User: The target is DNA N-6-adenine-methyltransferase from Microbacterium, possibly one domain of it.
Target sequence: MVTDRWLTPKPLVQALGEFDLDPCGAPGHELAARTLILENGDDGLQDPWHGRVWLNPPFSRAEPHRAFVARMAEHGHGTALLPLWTDTDVWEDSVWTVAAAILVLRNRVRFLKADGSPSPGAPFAMALVAYGEQDADALAGSGIGGHFLPVS
Starting binder, a minibinder: GLFALWVLKEYDENDEYSGVEIIVYDEDDQKVPPDILKKKEFNITDDKEIIKLAKKIVKETTGKEIEINEDEDFSAIEFEV

This is the structural model for those sequences.
């Protein structure tokens, strides 16, 4: 089987402090105080978002990807892990014109598979995208290897 | 060396299947840009055919014959060459 479910390594998220909500969560992989899980009947695009959001949206499904990133930009308080596809409408509409800062990751992200086993490094460059000043400050102070860029 | 195989099913803005991308690369490659072989096939949806293609690409790229278990998650596989 082939999945579009990639679990963020907990140390990466922990370096950014505590999150209140993960709207694209996975069973048994808790990254925030509250996790929305599609398999449990949750809907991260419709259910309410409250507090500081951690977002790892799907990569391979174009409309859900766009919709999640747009919702994070509207929410304005959180951090997303995104492919560095900087020349797309998603990046123009929901990153470049909205985010407070990005951290271009130095290393490929080594996601966990749905069963918790490690994967090789992701085959594309990624960034952490901070929405709001609190998240930008957390990103700047995180110690995560990469290059910090204020947006605007 | 340590290599990676990624198998990514993709869906377009209309949520329609747009193909499978098969990616093989050397995890230690420090060239800029790195040597990454990517192949996208628009007409293959069956996992057995995807596995057959993935094994062919890995053999051609690295010389290694790998085993892929259809019943397990084969979206990303690390292997030694």
């Amino acid at each position: 089987m082939v999945t579009d479910r990639w679990l963020t390594p907990k140390p990466l998220v922990q370096a950014l402090g505590e999150f209140d909500l993960d709207p694209c969560g996975a069973p048994g992989h808790e990254l925030a105080a509250r996790t929305l899980i599609l398999e449990n009947g949750d809907d991260g695009l419709q259910d309410p978002w409250h507090g500081r959001v951690w977002l790892n949206p799907p990569f391979s499904r174009a409309e859900p990807h766009r919709a999640f990133v747009a919702r994070m930009a509207e929410h304005g308080h959180g951090t997303a892990l995104l492919p560095l596809w900087t020349d797309t409408d998603v990046w123009e509409d929901s990153v470049w014109t909205v985010a407070a800062a990005i951290l271009v990751l130095r290393n490929r992200v080594r996601f966990l598979k749905a069963d918790g086993s490690p994967s090789p490094g992701a085959p594309f460059a990624m960034a952490l995208v901070a929405y709001g000043e609190q998240d930008a400050d957390a990103l700047a102070g995180s110690g995560i290897g990469g290059h910090f860029l204020p947006v605007s | 060396g340590l290599f990676a195989l990624w198998v990514l099913k993709e869906y377009d803005e209309n949520d329609e299947y747009s193909g499978v991308e098969i990616i093989v690369y050397d995890e230690d490659d420090q060239k800029v840009p790195p040597d990454i072989l990517k192949k996208k096939e628009f007409n293959i949806t069956d996992d057995k055919e995807i596995i057959k293609l993935a094994k062919k690409i890995v053999k051609e790229t690295t010389g290694k014959e790998i085993e892929i278990n259809e019943d397990e998650d084969f979206s990303a596989i690390e292997f030694e060459v």
Both the structures and the binding outcomes here are computed from predicted interfaces, not measured. First trial: Asp15→Pro + Glu78→Phe, in a loop and the fourth strand. True or false: this would cost the binder some of its binding to the target.

Reply: True; a large loss of binding is predicted. In the parent sequence, binder Asp15 forms a salt bridge with target Arg61, while Glu78 pairs with target Arg110 and rests against Pro120. With both replaced, the model finds no dependable bound arrangement. One likely factor is that proline has no charge to offer Arg61, though the two mutations can't be separated. The parent sequence stays.

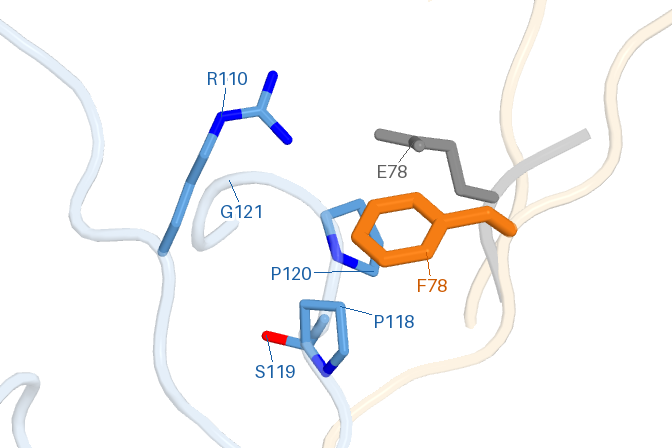
Glu78→Phe, laid onto the earlier design's pose, near target Arg110 and Pro120; old side chain gray, new one orange, target residues blue. Only one of the repeated predictions is pictured each time, with dashes for its possible hydrogen bonds; the description keeps to bonds found in a majority of the models.

User: Next, Asp47→Glu + Glu72→Phe + Asp73→Ser + Glu78→Tyr. How should this variant be ranked against the parent sequence in binding the target?

Reply: Far below it, by prediction. Binder Glu72 and Asp73 sit in a loop: Glu72 pairs backbone to backbone with target Met1, and Asp73 packs on Thr3 while its backbone bonds to Lys113. Helix residue Asp47 only grazes Met1, and Glu78 holds Arg110. None of these contacts can be placed reliably in the variant. Two bulky aromatics arriving together may fit poorly, but no single mutation can be blamed. The parent sequence is kept.

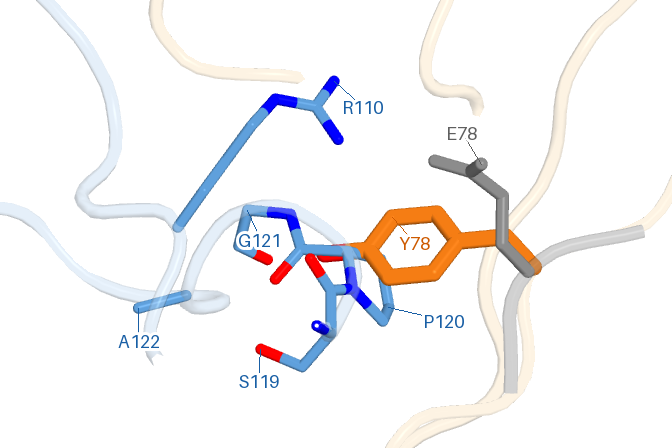
Glu78→Tyr, laid onto the earlier design's pose, near target Arg110 and Pro120.

User: Now two mutations in the first strand, Ala4→Val + Tyr11→Leu. Do they compromise recognition of the target?

Reply: Yes, recognition is predicted to suffer badly. Binder Ala4 packs on target Pro120. Tyr11 lies against Arg61, and its backbone pairs with Ser60 and Ala62. The variant gives no trustworthy pose. Leucine lacks the aromatic ring that tyrosine lays on Arg61, which may matter, although Ala4→Val could contribute too. Neither is carried forward.

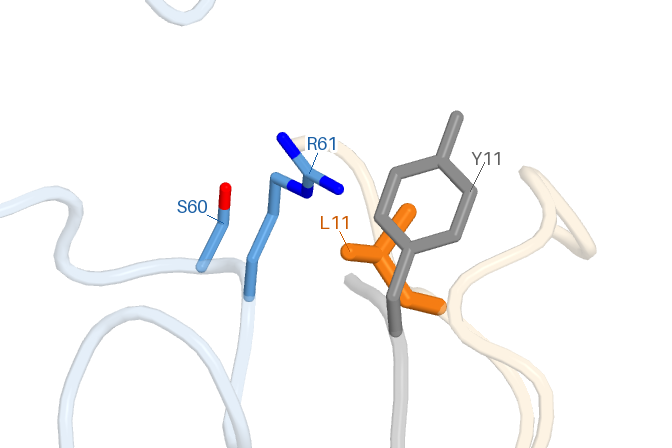
Tyr11→Leu beside target Ser60 and Arg61.

User: Leu8→Phe + Asp15→Ser: rate the pair as positive, negative or null for affinity.

Reply: Negative, most likely. Strand residue Leu8 only brushes target Pro123 and Phe124, and the larger Phe8 packs on both. Ser15, however, merely skims Pro64, and the salt bridge to Arg61 is gone. Losing that charge pairing probably outweighs the added packing. The parent sequence is unchanged.

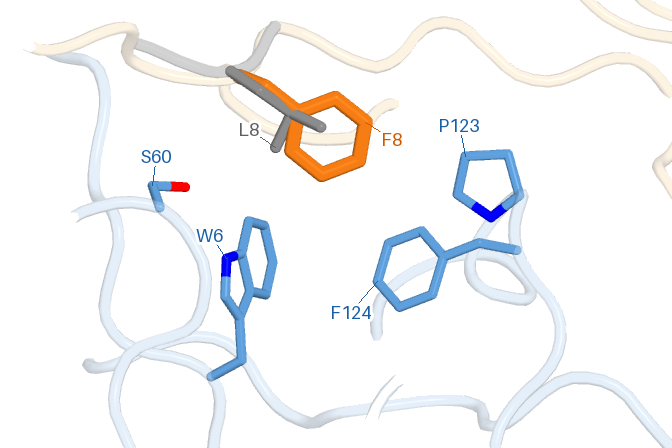
Leu8→Phe near target Pro123 and Phe124.

User: True or false: Tyr11→Phe + Tyr25→Phe + Glu70→Gln + Ile77→Leu would cost the binder some of its binding.

Reply: False; binding is predicted to hold at about the same level. Phe11 still packs on target Ser60 and Arg61 but loses its backbone pairing there. On the second strand, Phe25 keeps its packing on Arg108 and Pro123 and gives up tyrosine's hydrogen bond to the Gly121 backbone. Gln70 still pairs with Met1 through its backbone, and residue 77 remains marginal. Keeping an aromatic ring at 11 and 25 may be what preserves the predicted binding. With no gain, the parent sequence stays.

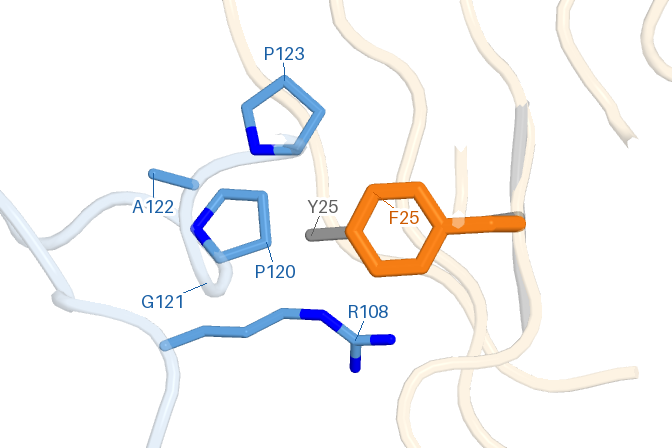
Tyr25→Phe near target Arg108, Gly121 and Pro123.

User: Phe74→Leu + Ser75→Glu + Ala76→Val + Glu78→Pro changes a loop and the strand after it. Where does it rank against the parent sequence?

Reply: Below it, by prediction. Binder Phe74 packs on target Met1 and Val2 and pairs with Met1's backbone; Leu74 only skims Met1. Glu75 gains a hydrogen bond to the Thr3 backbone, but Val76 loses its backbone bond to Lys113, and Pro78 can't pair with Arg110. The binder's Trp6 also loses contacts with Pro120 and Gly121. Leucine's smaller side chain may fill less of the space at Met1, though four mutations share the result. None is kept.

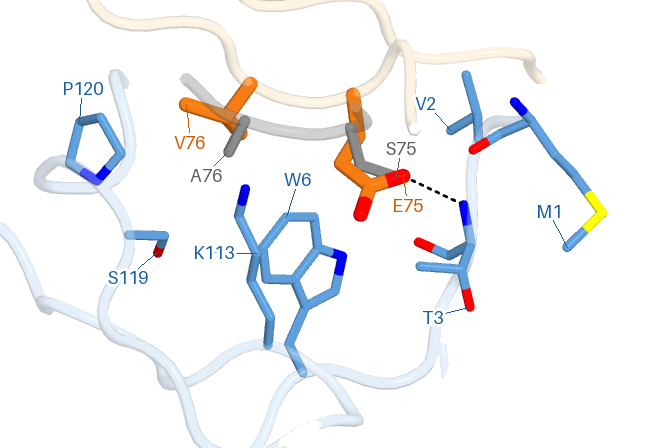
Ser75→Glu and Ala76→Val near target Thr3, Trp6 and Lys113.

User: Does Asp12→Arg + Glu27→Arg + Asp73→Ala + Phe74→Tyr, all in loops, compromise recognition?

Reply: Yes, severely, according to the predictions. Binder Glu27 forms a salt bridge with target Arg110, packs on Pro120 and bonds to the Gly121 backbone. Asp12 only grazes Ala62 and Glu63, while Asp73 and Phe74 meet the target's first residues and Lys113. The variant's pose is unreliable. Arg27 would bring positive charge towards Arg110, so repulsion is a plausible cause, but not an isolated one. The parent sequence stands.

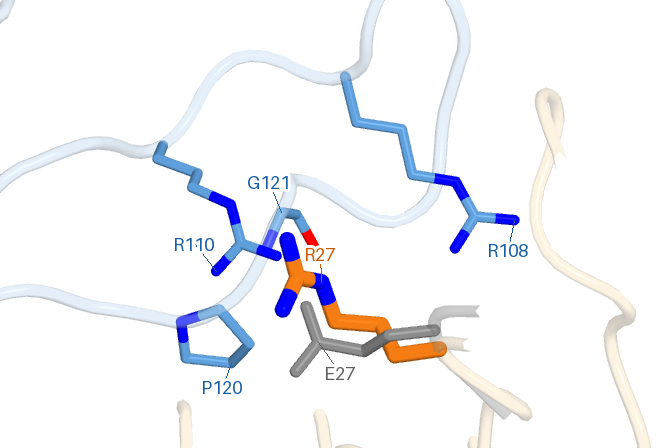
Glu27→Arg, laid onto the earlier design's pose, near target Arg108 and Arg110.

User: Rate Glu10→Thr + Tyr11→Gln + Asp15→Gln + Asp47→Leu for affinity.

Reply: Negative, most likely, and strongly so. Binder Tyr11 packs on target Arg61 and Asp15 forms a salt bridge with it; Glu10 and Asp47 touch the target only lightly. The model can't settle how the variant binds. Gln15 is neutral, so it can't replace the charge pairing with Arg61, though the other mutations may also do harm. All four are dropped.

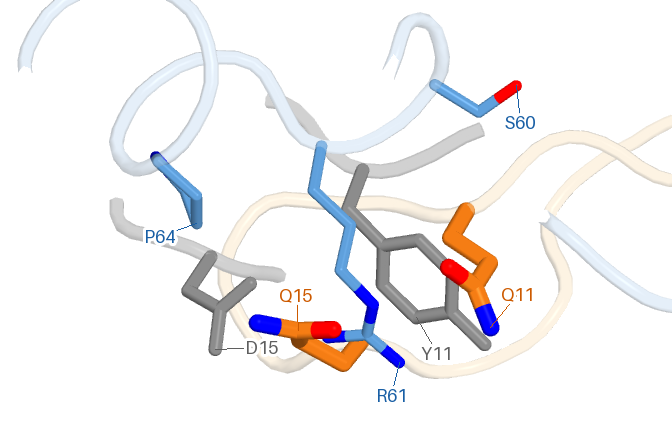
Tyr11→Gln and Asp15→Gln, laid onto the earlier design's pose, near target Ser60 and Arg61.

User: True or false: Leu8→Gln + Glu27→Asp would cost the binder some of its binding.

Reply: False; it is predicted to gain binding. Gln8 packs on target Ser60, where Leu8 only brushed Pro123 and Phe124. Asp27 keeps Glu27's contacts and adds a salt bridge with Arg108. The binder's Trp6 shifts, losing Pro120 and Gly121 and gaining Phe124. A polar side chain may suit the Ser60 neighbourhood better, but the pair can't be split. Both mutations join the parent sequence.

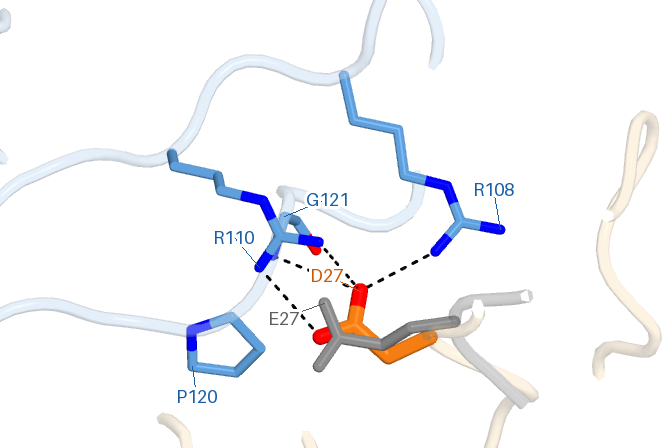
Glu27→Asp near target Arg108, Arg110 and Gly121.

User: From that new parent sequence, how does Asp27→Leu + Asp71→Trp + Phe74→Gln + Ser75→Asp rank?

Reply: Far below it, by prediction. Binder Asp27 bridges target Arg108 and Arg110, Phe74 packs on Met1 and Val2, Ser75 packs on Val2 and Trp6, and Asp71 barely meets Met1. No convincing bound pose emerges for the variant. Leu27 has no charge for the two arginines, a likely but unisolated cause. The parent sequence stays.

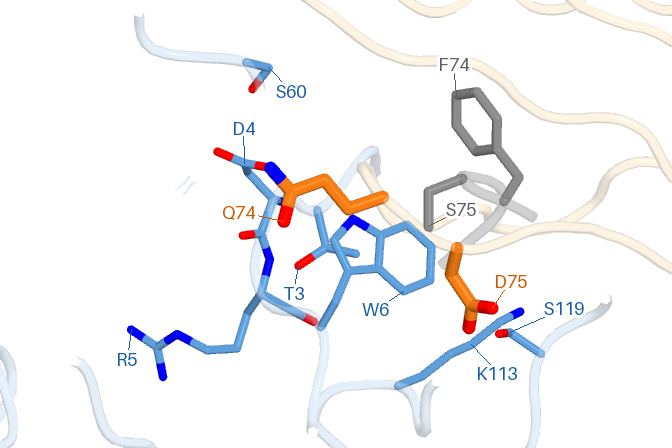
Phe74→Gln and Ser75→Asp, laid onto the earlier design's pose, near target Thr3, Trp6 and Lys113.

User: Does Ser75→His + Ala76→Glu compromise recognition?

Reply: Yes, by a wide margin in the predictions. Yet His75 gains a hydrogen bond to target Trp6, and Glu76 gains one to Ser119 while keeping its backbone bond to Lys113. On the losing side, residue 75 leaves Val2, residue 76 leaves Trp6, and binder Asp27 drops its bond to the Gly121 backbone. These contacts don't account for so large a fall. Neither mutation is kept.

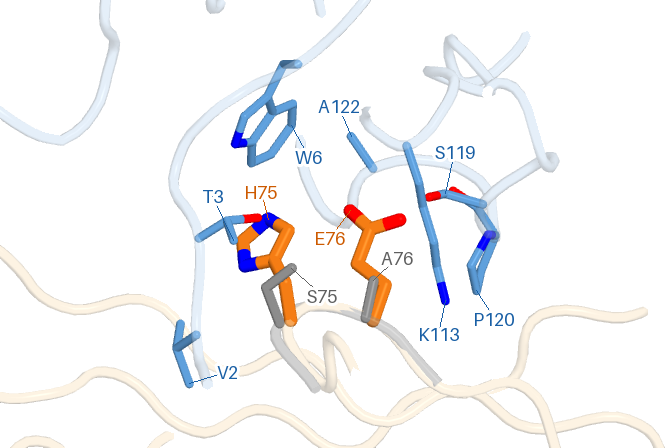
Ser75→His and Ala76→Glu near target Trp6, Lys113 and Ser119.

User: Rate Ile23→Leu + Tyr25→Glu, both on the second strand.

Reply: Negative, most likely, with a large predicted drop. Leu23 still packs on target Pro123. Glu25 gains a salt bridge with Arg108 but loses tyrosine's packing on Pro123 and its bond to the Gly121 backbone, while binder Asp27 loses its own pairing with Arg108. Glutamate has no aromatic ring to lay on Pro123, which may be the main weakness. The parent sequence is retained.

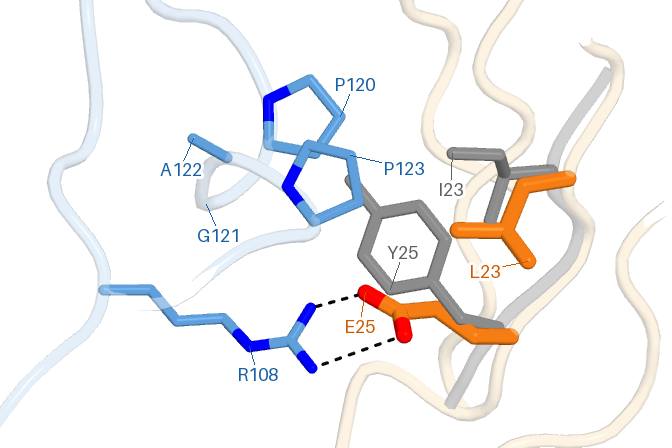
Ile23→Leu and Tyr25→Glu near target Arg108 and Pro123.

User: True or false: Tyr25→Asn + Asp26→Trp + Val32→Asp + Glu70→Ile would cost the binder some of its binding.

Reply: True; a large loss is predicted. Asn25 only grazes target Arg108 and Pro123, Trp26 loses the backbone bond to Arg108, and Ile70 loses the backbone pairing with Met1. Residue 32, in a loop, has no lasting contact before or after. Asparagine's lack of an aromatic ring may hurt, but several contacts vanish together. The parent sequence stays.

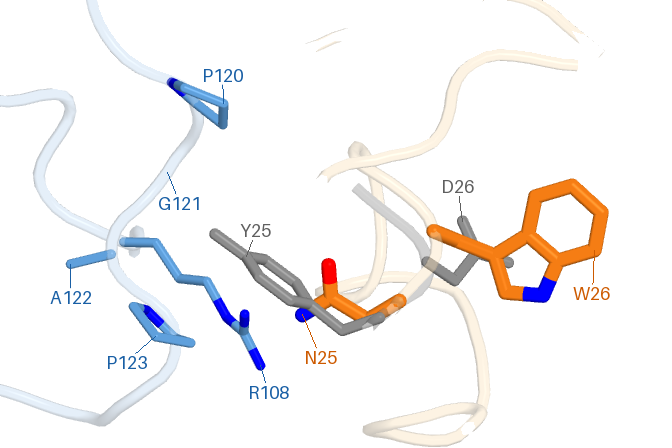
Tyr25→Asn and Asp26→Trp near target Arg108, Gly121 and Pro123.

User: How should Asp27→Glu + Gln30→Asp, in one loop, be ranked?

Reply: About level with the parent sequence, by prediction. Glu27 keeps target Arg110, Pro120 and the Gly121 backbone but lets go of Arg108. Asp30 lightly touches Arg106, and binder Glu13 gains a salt bridge with Arg66. Position 27 remains acidic, which probably explains why little changes. The pair isn't adopted.

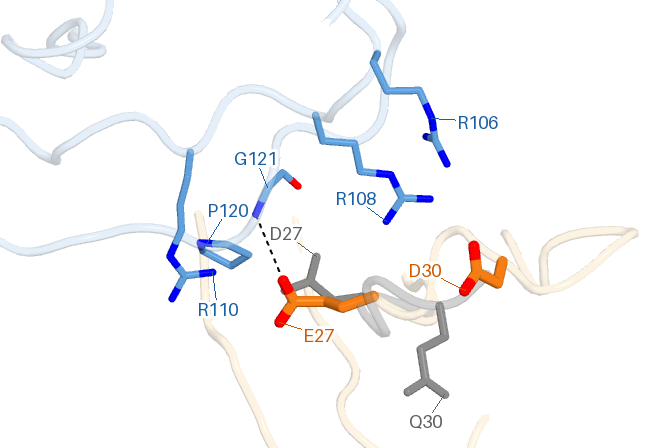
Asp27→Glu and Gln30→Asp near target Arg106, Arg108 and Arg110.

User: Does Phe74→Asn + Ala76→His compromise recognition?

Reply: Yes, a plain loss is predicted. Asn74 keeps the backbone pairing with target Met1 but not the packing on Met1 and Val2. His76 adds Ser119 to its contacts, and binder Asp47 and Asp73 gain bonds to Val2 and Thr3. Meanwhile, binder Ser75 loses its packing on Val2 and Trp6. Asparagine is small and polar, so it probably can't replace phenylalanine's greasy surface. The parent sequence is unchanged.

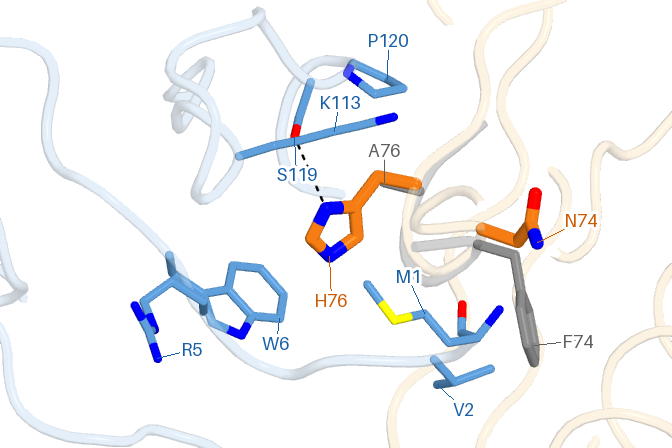
Phe74→Asn and Ala76→His near target Met1, Trp6 and Ser119.

User: Rate Phe3→Lys + Asp12→Asn + Gln30→Asn + Glu78→Ala.

Reply: Positive, most likely. Asn30 now packs on target Asn107, while Lys3 and Asn12 make no steady contact. Ala78 gives up the salt bridge with Arg110 and barely meets Pro120. Elsewhere, binder Lys9 reaches Thr3 and Asp4, and Tyr11 trades its backbone pairing for a hydrogen bond to Asp4. Binder Asp27 still pairs with Arg110, which may be why losing Glu78 is tolerated. The source of the predicted gain isn't isolated. All four mutations enter the parent sequence.

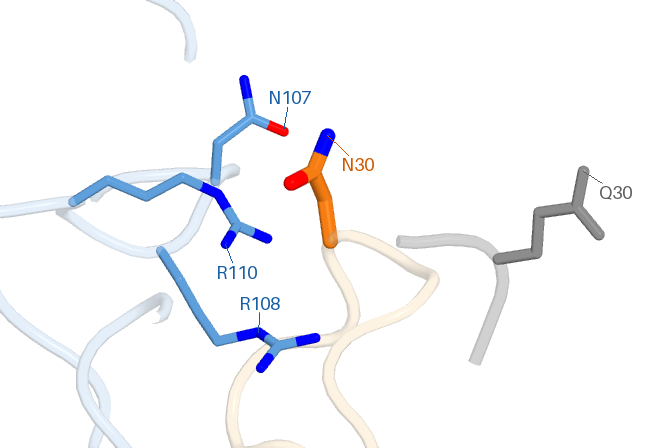
Gln30→Asn near target Asn107, with the old binder laid onto the new pose.

User: True or false: Val7→Thr + Gln8→Leu + Ile77→Phe + Ala78→Glu would cost the binder some of its binding.

Reply: True; the predicted loss is large. Binder Val7 packs on target Val2, Gln8 lightly touches Asp4, Trp6 and Ser60, and residues 77 and 78 graze Pro120. The variant yields no firm pose. Leu8 removes a polar side chain from a partly polar patch, a possible cause among four. The parent sequence stands.

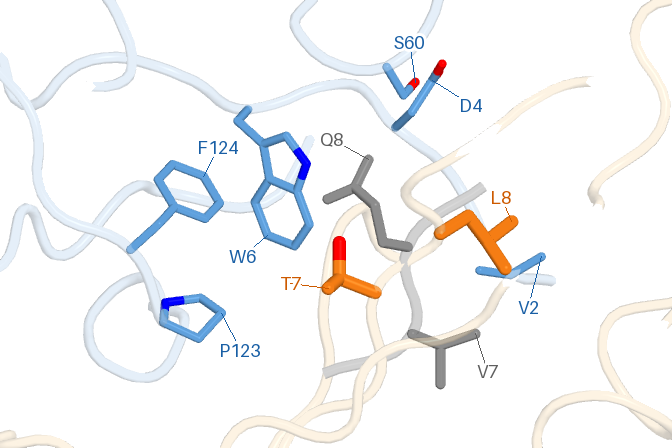
Val7→Thr and Gln8→Leu, laid onto the earlier design's pose, near target Val2, Asp4 and Ser60.

User: Which design is the overall best?

Reply: The parent sequence as it now stands, carrying Phe3→Lys, Leu8→Gln, Asp12→Asn, Glu27→Asp, Gln30→Asn and Glu78→Ala. It is predicted to bind far better than the start.
Final design: GLKALWVQKEYNENDEYSGVEIIVYDDDDNKVPPDILKKKEFNITDDKEIIKLAKKIVKETTGKEIEINEDEDFSAIAFEV

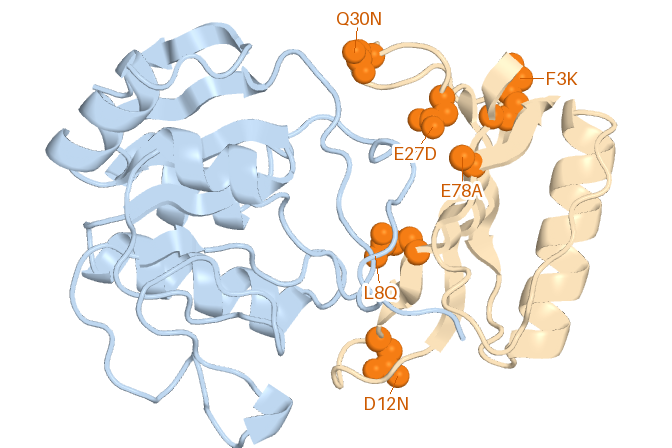
The whole final complex, target pale blue and binder pale orange, with side chains that differ from the start as orange spheres.

User: So what does this target want from a binder?

Reply: The predictions favor negative charge facing the target's arginines. Binder position 27 should be Asp or Glu, for Arg108 and Arg110; Arg and Leu there came with large predicted losses. Asp15 looks worth keeping for Arg61, since Pro, Ser and Gln all appeared in variants predicted to bind less well, though never alone.

They favor aromatic rings at 11 and 25, against Arg61 and Pro123. Phe was tolerated at both, while Leu or Gln at 11 and Glu or Asn at 25 accompanied large predicted losses. Binder Trp6, never mutated, packs on target Trp6, Ala122 and Pro123.

Near the target's first residues, Val7 and Phe74 offer greasy packing, and every replacement tried there came with a predicted loss. Small Ala76 fits beside target Trp6 and Pro120; Val, Glu and His all coincided with predicted drops in binding. The backbone bonds of 70, 72, 73 and 76 to Met1 and Lys113 also deserve protection.

Gln8 and Asn30 appear in the best design, but their separate value is unproven. Position 78 can be a plain Ala, so its salt bridge seems dispensable, while Phe, Tyr and Pro there appeared only in variants that ranked lower by prediction. Above all, avoid positive charge at 27 and the loss of the rings at 11 and 25. Most mutations were tested in groups, so these remain leanings, not rules.